The target was the chromo domain of human chromodomain-helicase-DNA-binding protein 9.

Target sequence: VEVDRVLEVSFCEDKDTGEPVIYYLVKWCSLPYEDSTWELKEDVDLAKIEEFEQLQASRPDTRRLDR

Starting minibinder sequence: HHLHKSNNLVVIAIVDSEKEAEELLKLIKENGIEVHAYRVFPIKGPIKGKYIAEITFKRDEVIKNQAIDILENNGFPDYEVIGEDGEPIIAARQ

Here is the predicted structure of the unmutated complex.
């Protein structure tokens, strides 16, 4: 099963080392969105990460203050 | 035109709670969009507190653009719009 695209990013800390860890939420080809999984940055195709980042950068940053 | 494609589009939104998903649904309905289906489910795995909301509505360019405007204007930038049968991302920034 191949990566379809990246849906989201999450930043966390490795409990053992205290170092920052980056996870990407992956939508898998031929699987439903319910089966999306968090994958380590190291395990995700760079091209898919770049596509996600480009999409995010192209969207208005209109966050509500009190969400 | 009776093209071979679904009658519906689906918004896929990443949100931080079931409450946020319900809030998005309410905003869409308040703007006059008839919702044909709604699902929300937690994303499994090591990162907790994220949900996917799926909101289904009529395949119509005007309605699609209204939904996108609602998402972007109300703090839901983390979304995709797809065909109900899994068609590729329909240009969300038109």
């Amino acid at each position: 099963v191949e990566v379809d695209r990246v849906l989201e990013v999450s930043f966390c800390e490795d409990k053992d080392t205290g170092e920052p860890v980056i996870y990407y939420l992956v939508k898998w080809c031929s699987l439903p969105y319910e089966d999306s999984t968090w994958e380590l940055k190291e395990d995700v195709d760079l091209a898919k990460i770049e596509e996600f980042e480009q999409l995010q950068a192209s969207r208005p940053d209109t966050r509500r203050l009190d969400r | 035109h009776h093209l071979h494609k679904s009658n519906n589009l689906v918004v896929i939104a990443i949100v931080d709670s079931e409450k946020e998903a319900e809030e998005l649904l309410k905003l869409i309905k308040e703007n006059g969009i008839e919702v044909h289906a709604y699902r929300v489910f937690p994303i499994k795995g090591p990162i907790k507190g994220k949900y996917i909301a799926e909101i289904t509505f009529k395949r119509d360019e005007v309605i699609k653009n209204q939904a996108i405007d609602i998402l972007e204007n109300n703090g839901f930038p983390d979304y995709e719009v797809i065909g109900e049968d899994g068609e590729p991302i329909i240009a969300a920034r038109q």

All structures, and the effects of all mutations, were inferred by computational prediction rather than measured.

## Round 1: N74F/D78S

The double mutation N74F/D78S was predicted to stabilize the complex relative to the starting design. D78, on the binder's fourth strand, had placed its negative charge near that of target E8. Serine hydrogen-bonded to the same glutamate, plausibly turning a repulsion into an attraction. Binder position 74, in the second helix, only grazed target R64 with either side chain. Both mutations were carried forward.

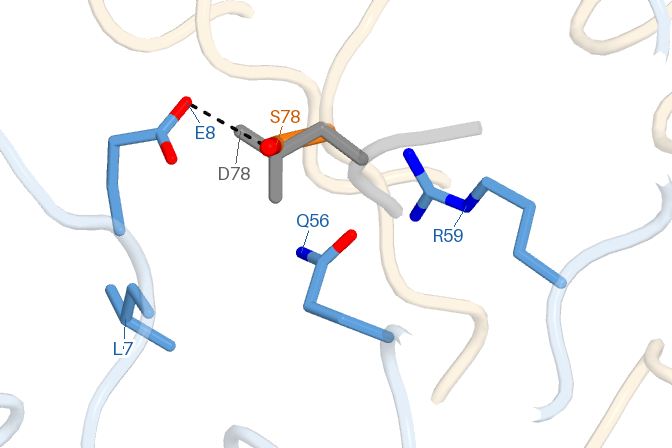
D78S with target L7, E8, Q56 and R59; in the close-ups, the old side chain is gray, the new one orange and the target's residues blue. Dashes in these pictures mark polar contacts in a single prediction; a bond that most other predictions lack is treated as absent in the text.

## Round 2: I47Y/E72H/R93Q

With I47Y/E72H/R93Q, predicted affinity stayed about level with the best design so far, and the set was dropped. Binder loop residue I47 had rested against target S10, C12, Y23 and W38. Tyrosine kept these partners and added a hydrogen bond to S10. Binder H72, however, lacked the backbone hydrogen bond that E72 had made with target T62, and Q93 found no lasting partner. Small gains and losses may have cancelled.

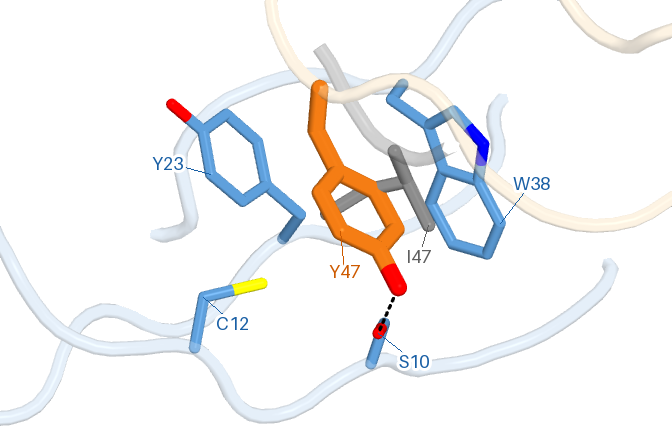
I47Y among target S10, C12, Y23 and W38.

## Round 3: Y79H/I82V/P88L

Y79H/I82V/P88L came out ahead in the prediction and became the best design so far. The binder shifted on the target: where Y79 in its fourth strand had lain against target R59, the smaller histidine met the helical target residue L55. Shortening binder I82 removed a contact with target Y33, while binder V81 reached target R5. Position 88, in the fifth strand, had no consistent contact before or after. The gain may have come from the new seating as a whole, even though binder S78 lost its hydrogen bond to target E8.

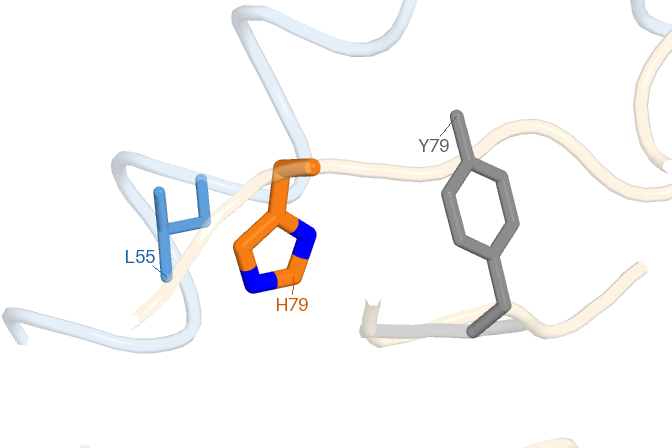
Y79H beside target L55, with the old binder laid onto the new pose.

## Round 4: V62K/P77A

V62K/P77A made little difference to predicted affinity and was not kept. Binder position 62, in the second helix, engaged the target in neither form. Loop residue P77 had leaned on target R59 and R63, whereas alanine only brushed target S58. The proline's contacts thus appeared dispensable in this setting.

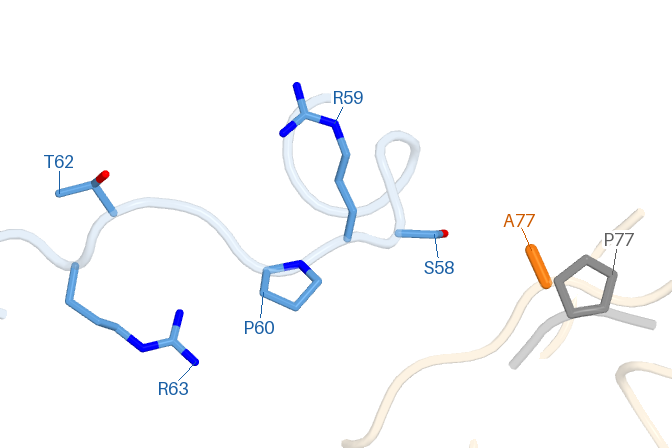
P77A near target S58, R59, P60, T62 and R63.

## Round 5: K26R/V81E

The prediction placed K26R/V81E about even with the best design so far, which was retained. Glutamate at binder position 81 preserved valine's packing against target R5 and added a salt bridge to it, while position 26 in the first helix stayed out of contact. Elsewhere, binder I89 let go of target Y33. A complementary charge brought no net benefit here, perhaps because ion pairs must repay the cost of shedding water.

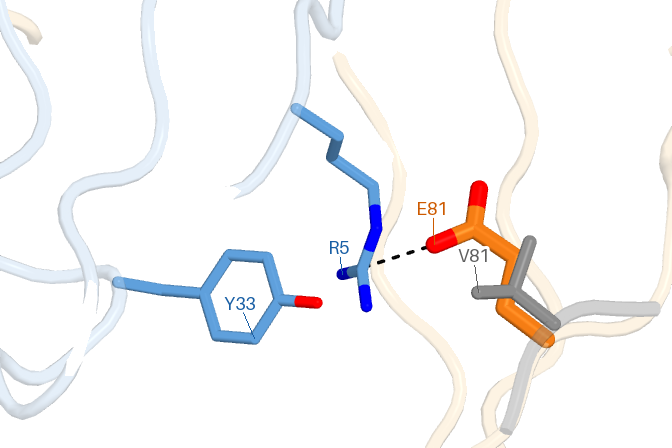
V81E with target R5 and Y33.

## Round 6: F74N/V81E/A92G

Predicted affinity decreased with F74N/V81E/A92G, and the set was discarded. Binder E81 again paired with target R5 and now also touched L55. The restored binder N74 made a backbone hydrogen bond with target R64, and G92, in the terminal loop, came lightly against target E8 and R59. Against these gains, binder E84, I89 and R93 lost their packing with target C29, Y33 and E8, respectively. Those scattered losses may have outweighed the new bonds.

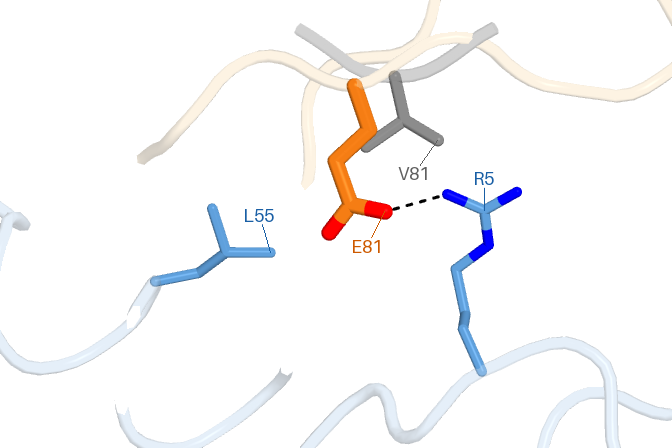
V81E with target R5 and L55.

## Round 7: I47P/P77A/S78I/H79D

I47P/P77A/S78I/H79D was predicted to destabilize the complex and went no further. Proline at binder position 47 gave up target S10, although it gained a backbone hydrogen bond with W38. Binder A77 lost hold of target R59 and R63, and I78 found no partner. Binder D79 still lay against target L55, putting a carboxylate beside a hydrocarbon side chain. That mismatch was one possible cause; the broken salt bridge between binder R93 and target E8 was another.

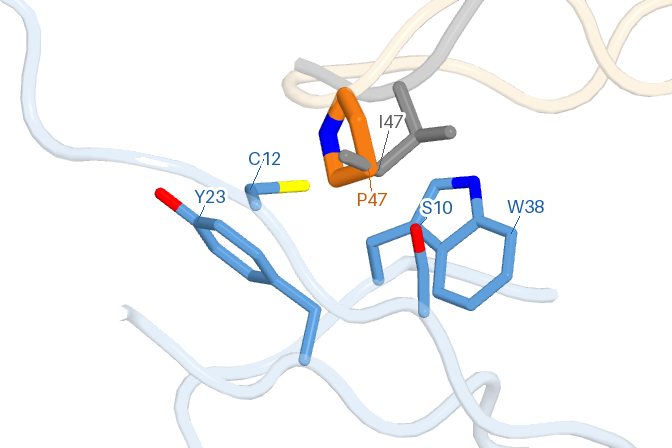
I47P with target S10, C12, Y23 and W38.

## Round 8: F74N/H79Y/V82I/L88P

F74N/H79Y/V82I/L88P, which restored four starting residues, came out behind in the prediction and was set aside. The binder moved, with Y79 returning to target R59 and I82 to target Y33. The contacts of binder position 79 with target L55 and of V81 with target R5 disappeared. This largely reversed round 3, supporting the idea that the seating reached there was the more favorable one.

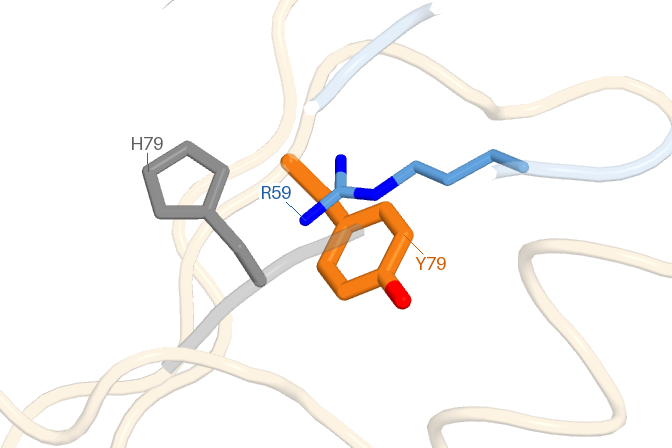
H79Y beside target R59, with the old binder superposed on the new pose.

## Round 9: I47W/H79M

I47W/H79M lowered predicted affinity, so neither mutation was kept. The large tryptophan in the binder loop covered all of isoleucine's partners, reached target F11 and hydrogen-bonded to target S10. Binder M79, in contrast, left target L55 and merely skimmed R59. As the binder shifted, P77 and V81 parted from target R59 and R5. Broader coverage by the loop apparently did not compensate for the disturbance around the fourth strand.

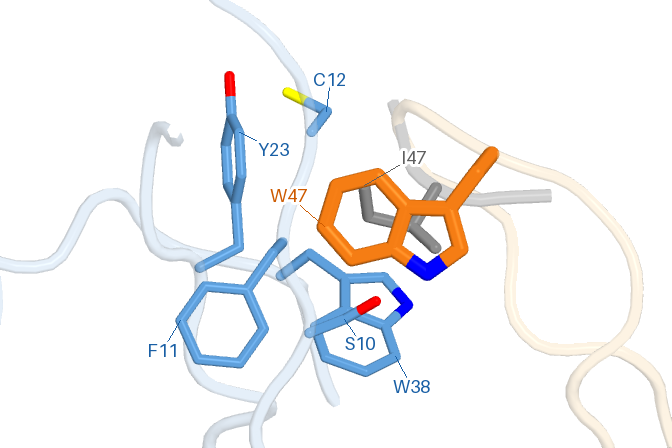
I47W with target S10, F11, C12, Y23 and W38.

## Round 10: I52F/H79F/R93D

The variant I52F/H79F/R93D fell behind the best design so far in the prediction. In the binder's third strand, phenylalanine at position 52 extended a contact with target Y33 to L7, L25 and S36. But the pose shifted, and binder F79 lay against target R63 instead of L55. Binder D93 also lost everything the arginine had provided, including a salt bridge to target E8 and a hydrogen bond to Q56. Reversing a charge near that glutamate was a plausible cost, though it was not tested alone.

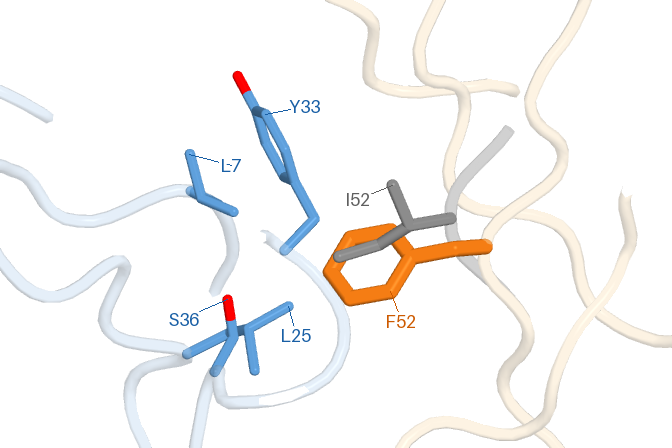
Binder I52F with target L7, L25, Y33 and S36.

## Round 11: I14N/F74W/H79D

Predicted affinity decreased sharply with I14N/F74W/H79D, and the set was rejected. I14, in the binder's first strand, had sat loosely against target L7, E8 and L25. Asparagine hydrogen-bonded to the L7 backbone but brought a polar amide into a partly hydrophobic patch. Binder D79 gained a salt bridge to target R59, and W74 made no lasting contact. The contacts did not readily explain so large a decline, although the cost of burying polar groups may have contributed.

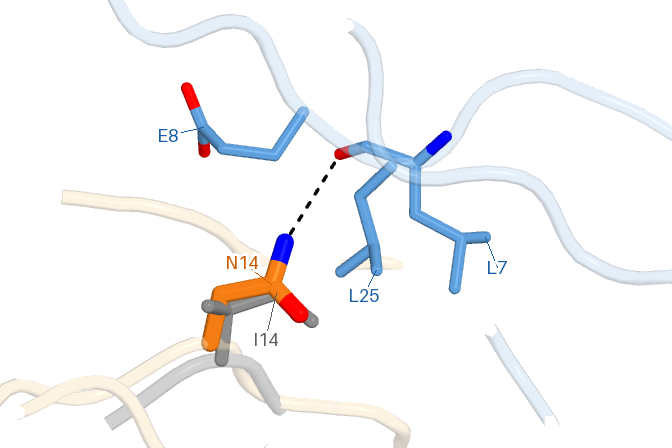
I14N with target L7, E8 and L25.

## Round 12: P77D/H79D/I89L/Q94N

Together, P77D/H79D/I89L/Q94N were predicted to destabilize the complex, and none was retained. Binder D77 formed a salt bridge with target R59, while D79 and L89 kept the existing contacts with target L55 and Y33. At the binder's tail, N94 lost a backbone hydrogen bond with target R59, and R93 lost its bond to target Q56. Acids might seem suited to this arginine-rich stretch of the target, but the new pairing apparently could not offset the other changes.

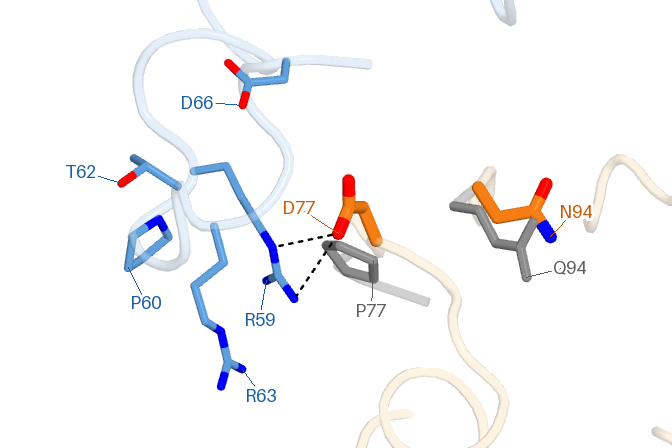
P77D and Q94N with target R59, P60, T62, R63 and D66.

## Round 13: F74N/V82I

The double reversion F74N/V82I left predicted affinity essentially unchanged, and the best design so far stood. Neither binder position held a consistent contact before or after. Round 8 had combined these same mutations with H79Y/L88P, so its decline probably traced to position 79, position 88 or both. Of the two, only H79 steadily touched the target in the best design so far.

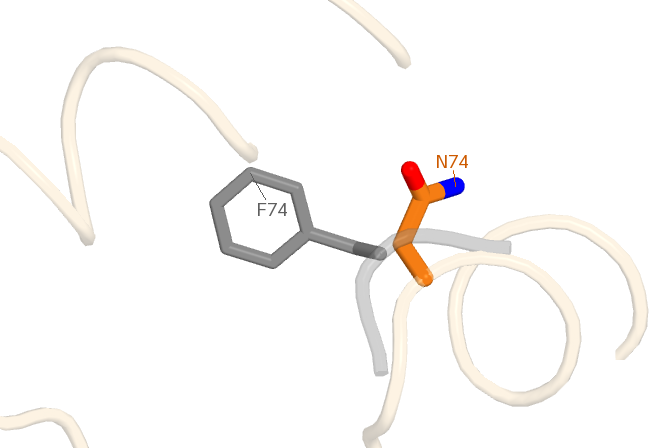
F74N, with no target residue near enough to be drawn.

## Round 14: I47M/P77H/Q94N

I47M/P77H/Q94N came out behind in the prediction and was dropped. Binder M47 kept isoleucine's partners and added a backbone hydrogen bond with target W38, while N94 traded target R59 for hydrogen bonds to E8 and Q56. Binder H77 lost the proline's contacts. The pose also shifted, and the salt bridge between binder R39 and target E34 broke, which may have cost more than the local gains returned.

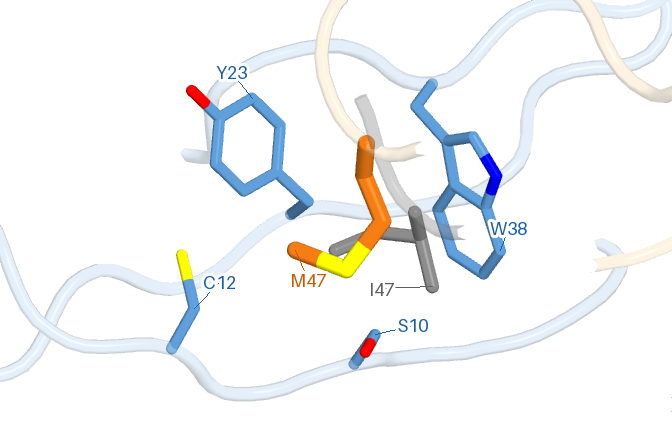
I47M among target S10, C12, Y23 and W38.

## Round 15: F41V/I52N/E84W

F41V/I52N/E84W roughly tied with the best design so far in the prediction and was not adopted. The binder docked in a different way. Its strand residues F41 and I52 had both pressed against target Y33; V41 now had no partner, and N52 turned to target T37 and W38. Binder loop residue W84 instead packed against target Y33 and hydrogen-bonded to it, possibly making up for the lost hydrophobic cover.

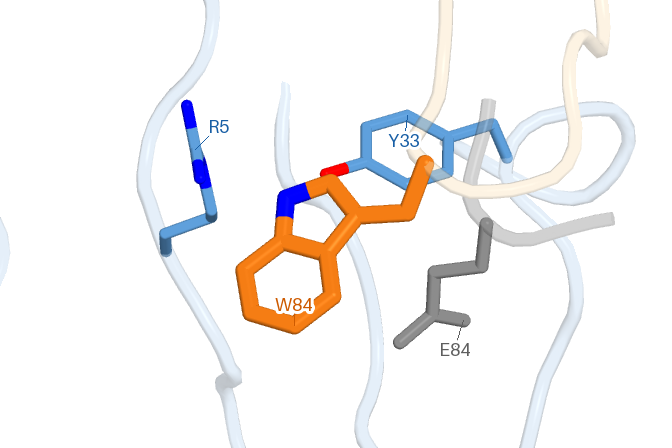
E84W with target R5 and Y33, the old binder laid onto the new pose.

## Round 16: T56Y/E80V/V81E/A92G

Predicted affinity increased with T56Y/E80V/V81E/A92G, and all four mutations were carried forward. Binder E81 formed a salt bridge with target R5 and packed against L55. Binder V80 lightly touched target L55, G92 grazed target E8 and R59, and Y56 made no lasting contact. In the shifted pose, binder H79 reached target F52, binder I52 met target L25, and binder E54 met target Y33.

V81E had brought no net gain in round 5, or alongside A92G in round 6, so the benefit seemed to depend on the combination. One possibility is that removing the neighboring acid at position 80 let the strand settle better with E81.

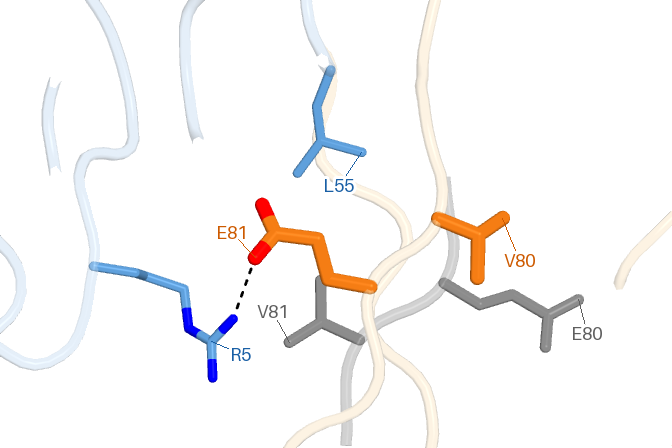
V81E and E80V with target R5 and L55.

## Round 17: E54Q/F74W/L88F

E54Q/F74W/L88F was predicted to destabilize the complex severely and was discarded. In the best design so far, binder E54 lay against target Y33 and L88 against target R5, while F74 had no regular partner. The variant could not be placed reliably on the target, so its contacts offered no explanation. F74W had also featured in the steep decline of round 11, but was not isolated in either case.

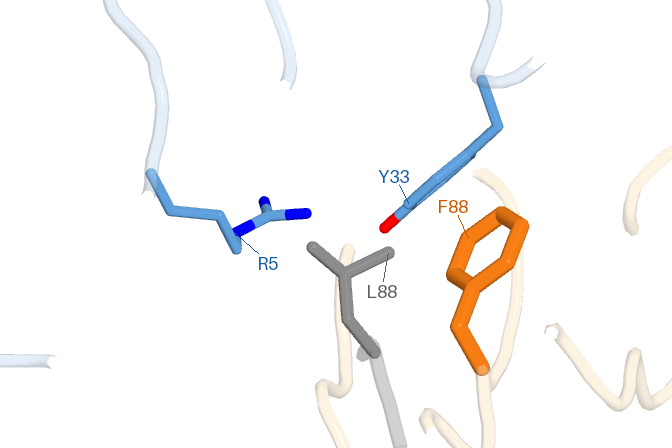
L88F with target R5 and Y33.

## Round 18: E18K/I47P/G92A

The prediction put E18K/I47P/G92A far behind the best design so far. Binder P47 again lost target S10, A92 lacked glycine's light contacts, and position 18 in the first helix remained out of contact. As the pose shifted, binder I14, I52 and E54 separated from target E8, L25 and Y33. Introducing proline and removing glycine both restrict a backbone, so the two loops may have become less able to fit the target.

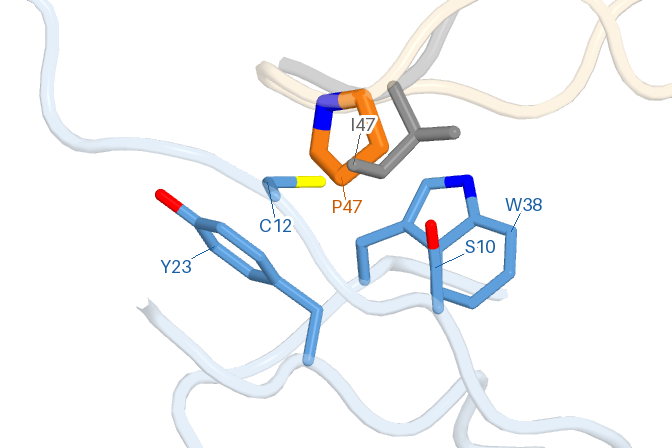
I47P beside target S10, C12, Y23 and W38.

## Round 19: P46W/H79D/E81V/G83Y

With P46W/H79D/E81V/G83Y, predicted affinity decreased, and the set was not kept. In the binder's loops, W46 touched target Y23 just as proline had, and Y83 found no partner. Binder H79 had nestled against target F52, L55 and R59, hydrogen-bonding to the arginine; in the shifted pose, aspartate went instead to target R5 and Y33. Binder V81 gave up the salt bridge to R5 and also moved to Y33. The withdrawal of both positions from the target helix was a plausible cause of the decline.

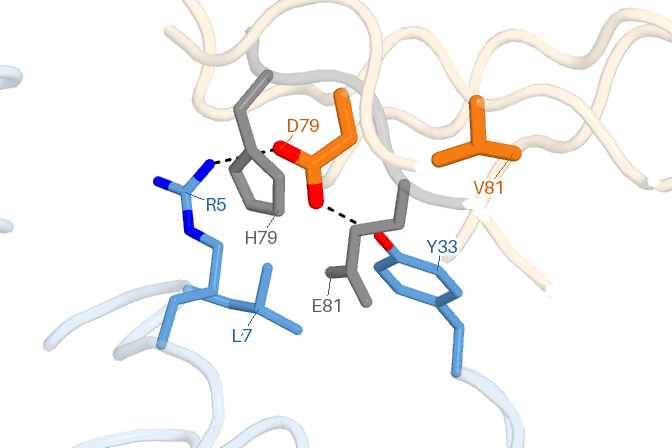
H79D and E81V with target R5, L7 and Y33, the old binder laid onto the new pose.

## The resulting design

The best design overall came from round 16. It carried T56Y/N74F/D78S/Y79H/E80V/V81E/I82V/P88L/A92G, came out far ahead of the starting design in the prediction, and had a confidently modelled interface.

Final sequence: HHLHKSNNLVVIAIVDSEKEAEELLKLIKENGIEVHAYRVFPIKGPIKGKYIAEIYFKRDEVIKNQAIDILENFGFPSHVEVGEDGELIIAGRQ

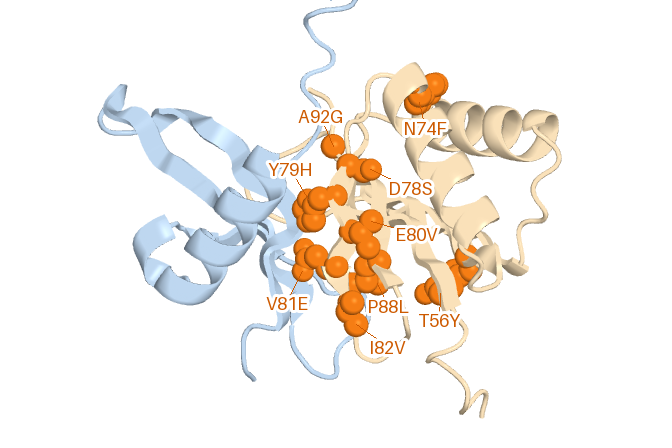
The whole final complex, with the target pale blue, the binder pale orange and the side chains that differ from the start as orange spheres.

The predictions favored a binder that covered the target's hydrophobic residues with nonpolar side chains. Binder I12 and F41 lay on target Y33, binder I14, I43 and I52 on target L25, and the loop bearing I43, P46 and I47 on target Y23 and W38. Isoleucine sufficed at position 47 and tyrosine was tolerated, whereas proline, methionine and tryptophan appeared only in sets that lowered predicted affinity.

Along the binder's fourth strand, the predictions favored histidine at 79, against target F52, L55 and R59, with uncharged residues at 78 and 80. Charge pairs joined binder E81 to target R5 and binder R39 to target E34. Nearby, binder L88 and I90 supplied aliphatic packing against target R5 and L7, followed by a flexible glycine at 92.

The predictions argued against replacing binder H79, since every set with aspartate, tyrosine, methionine or phenylalanine there came out behind. Asparagine at 14 and tryptophan at 74 appeared only in steep declines, and extra bulk or an extra salt bridge did not reliably help. Because every round changed several residues, these preferences applied to combinations more firmly than to any single side chain.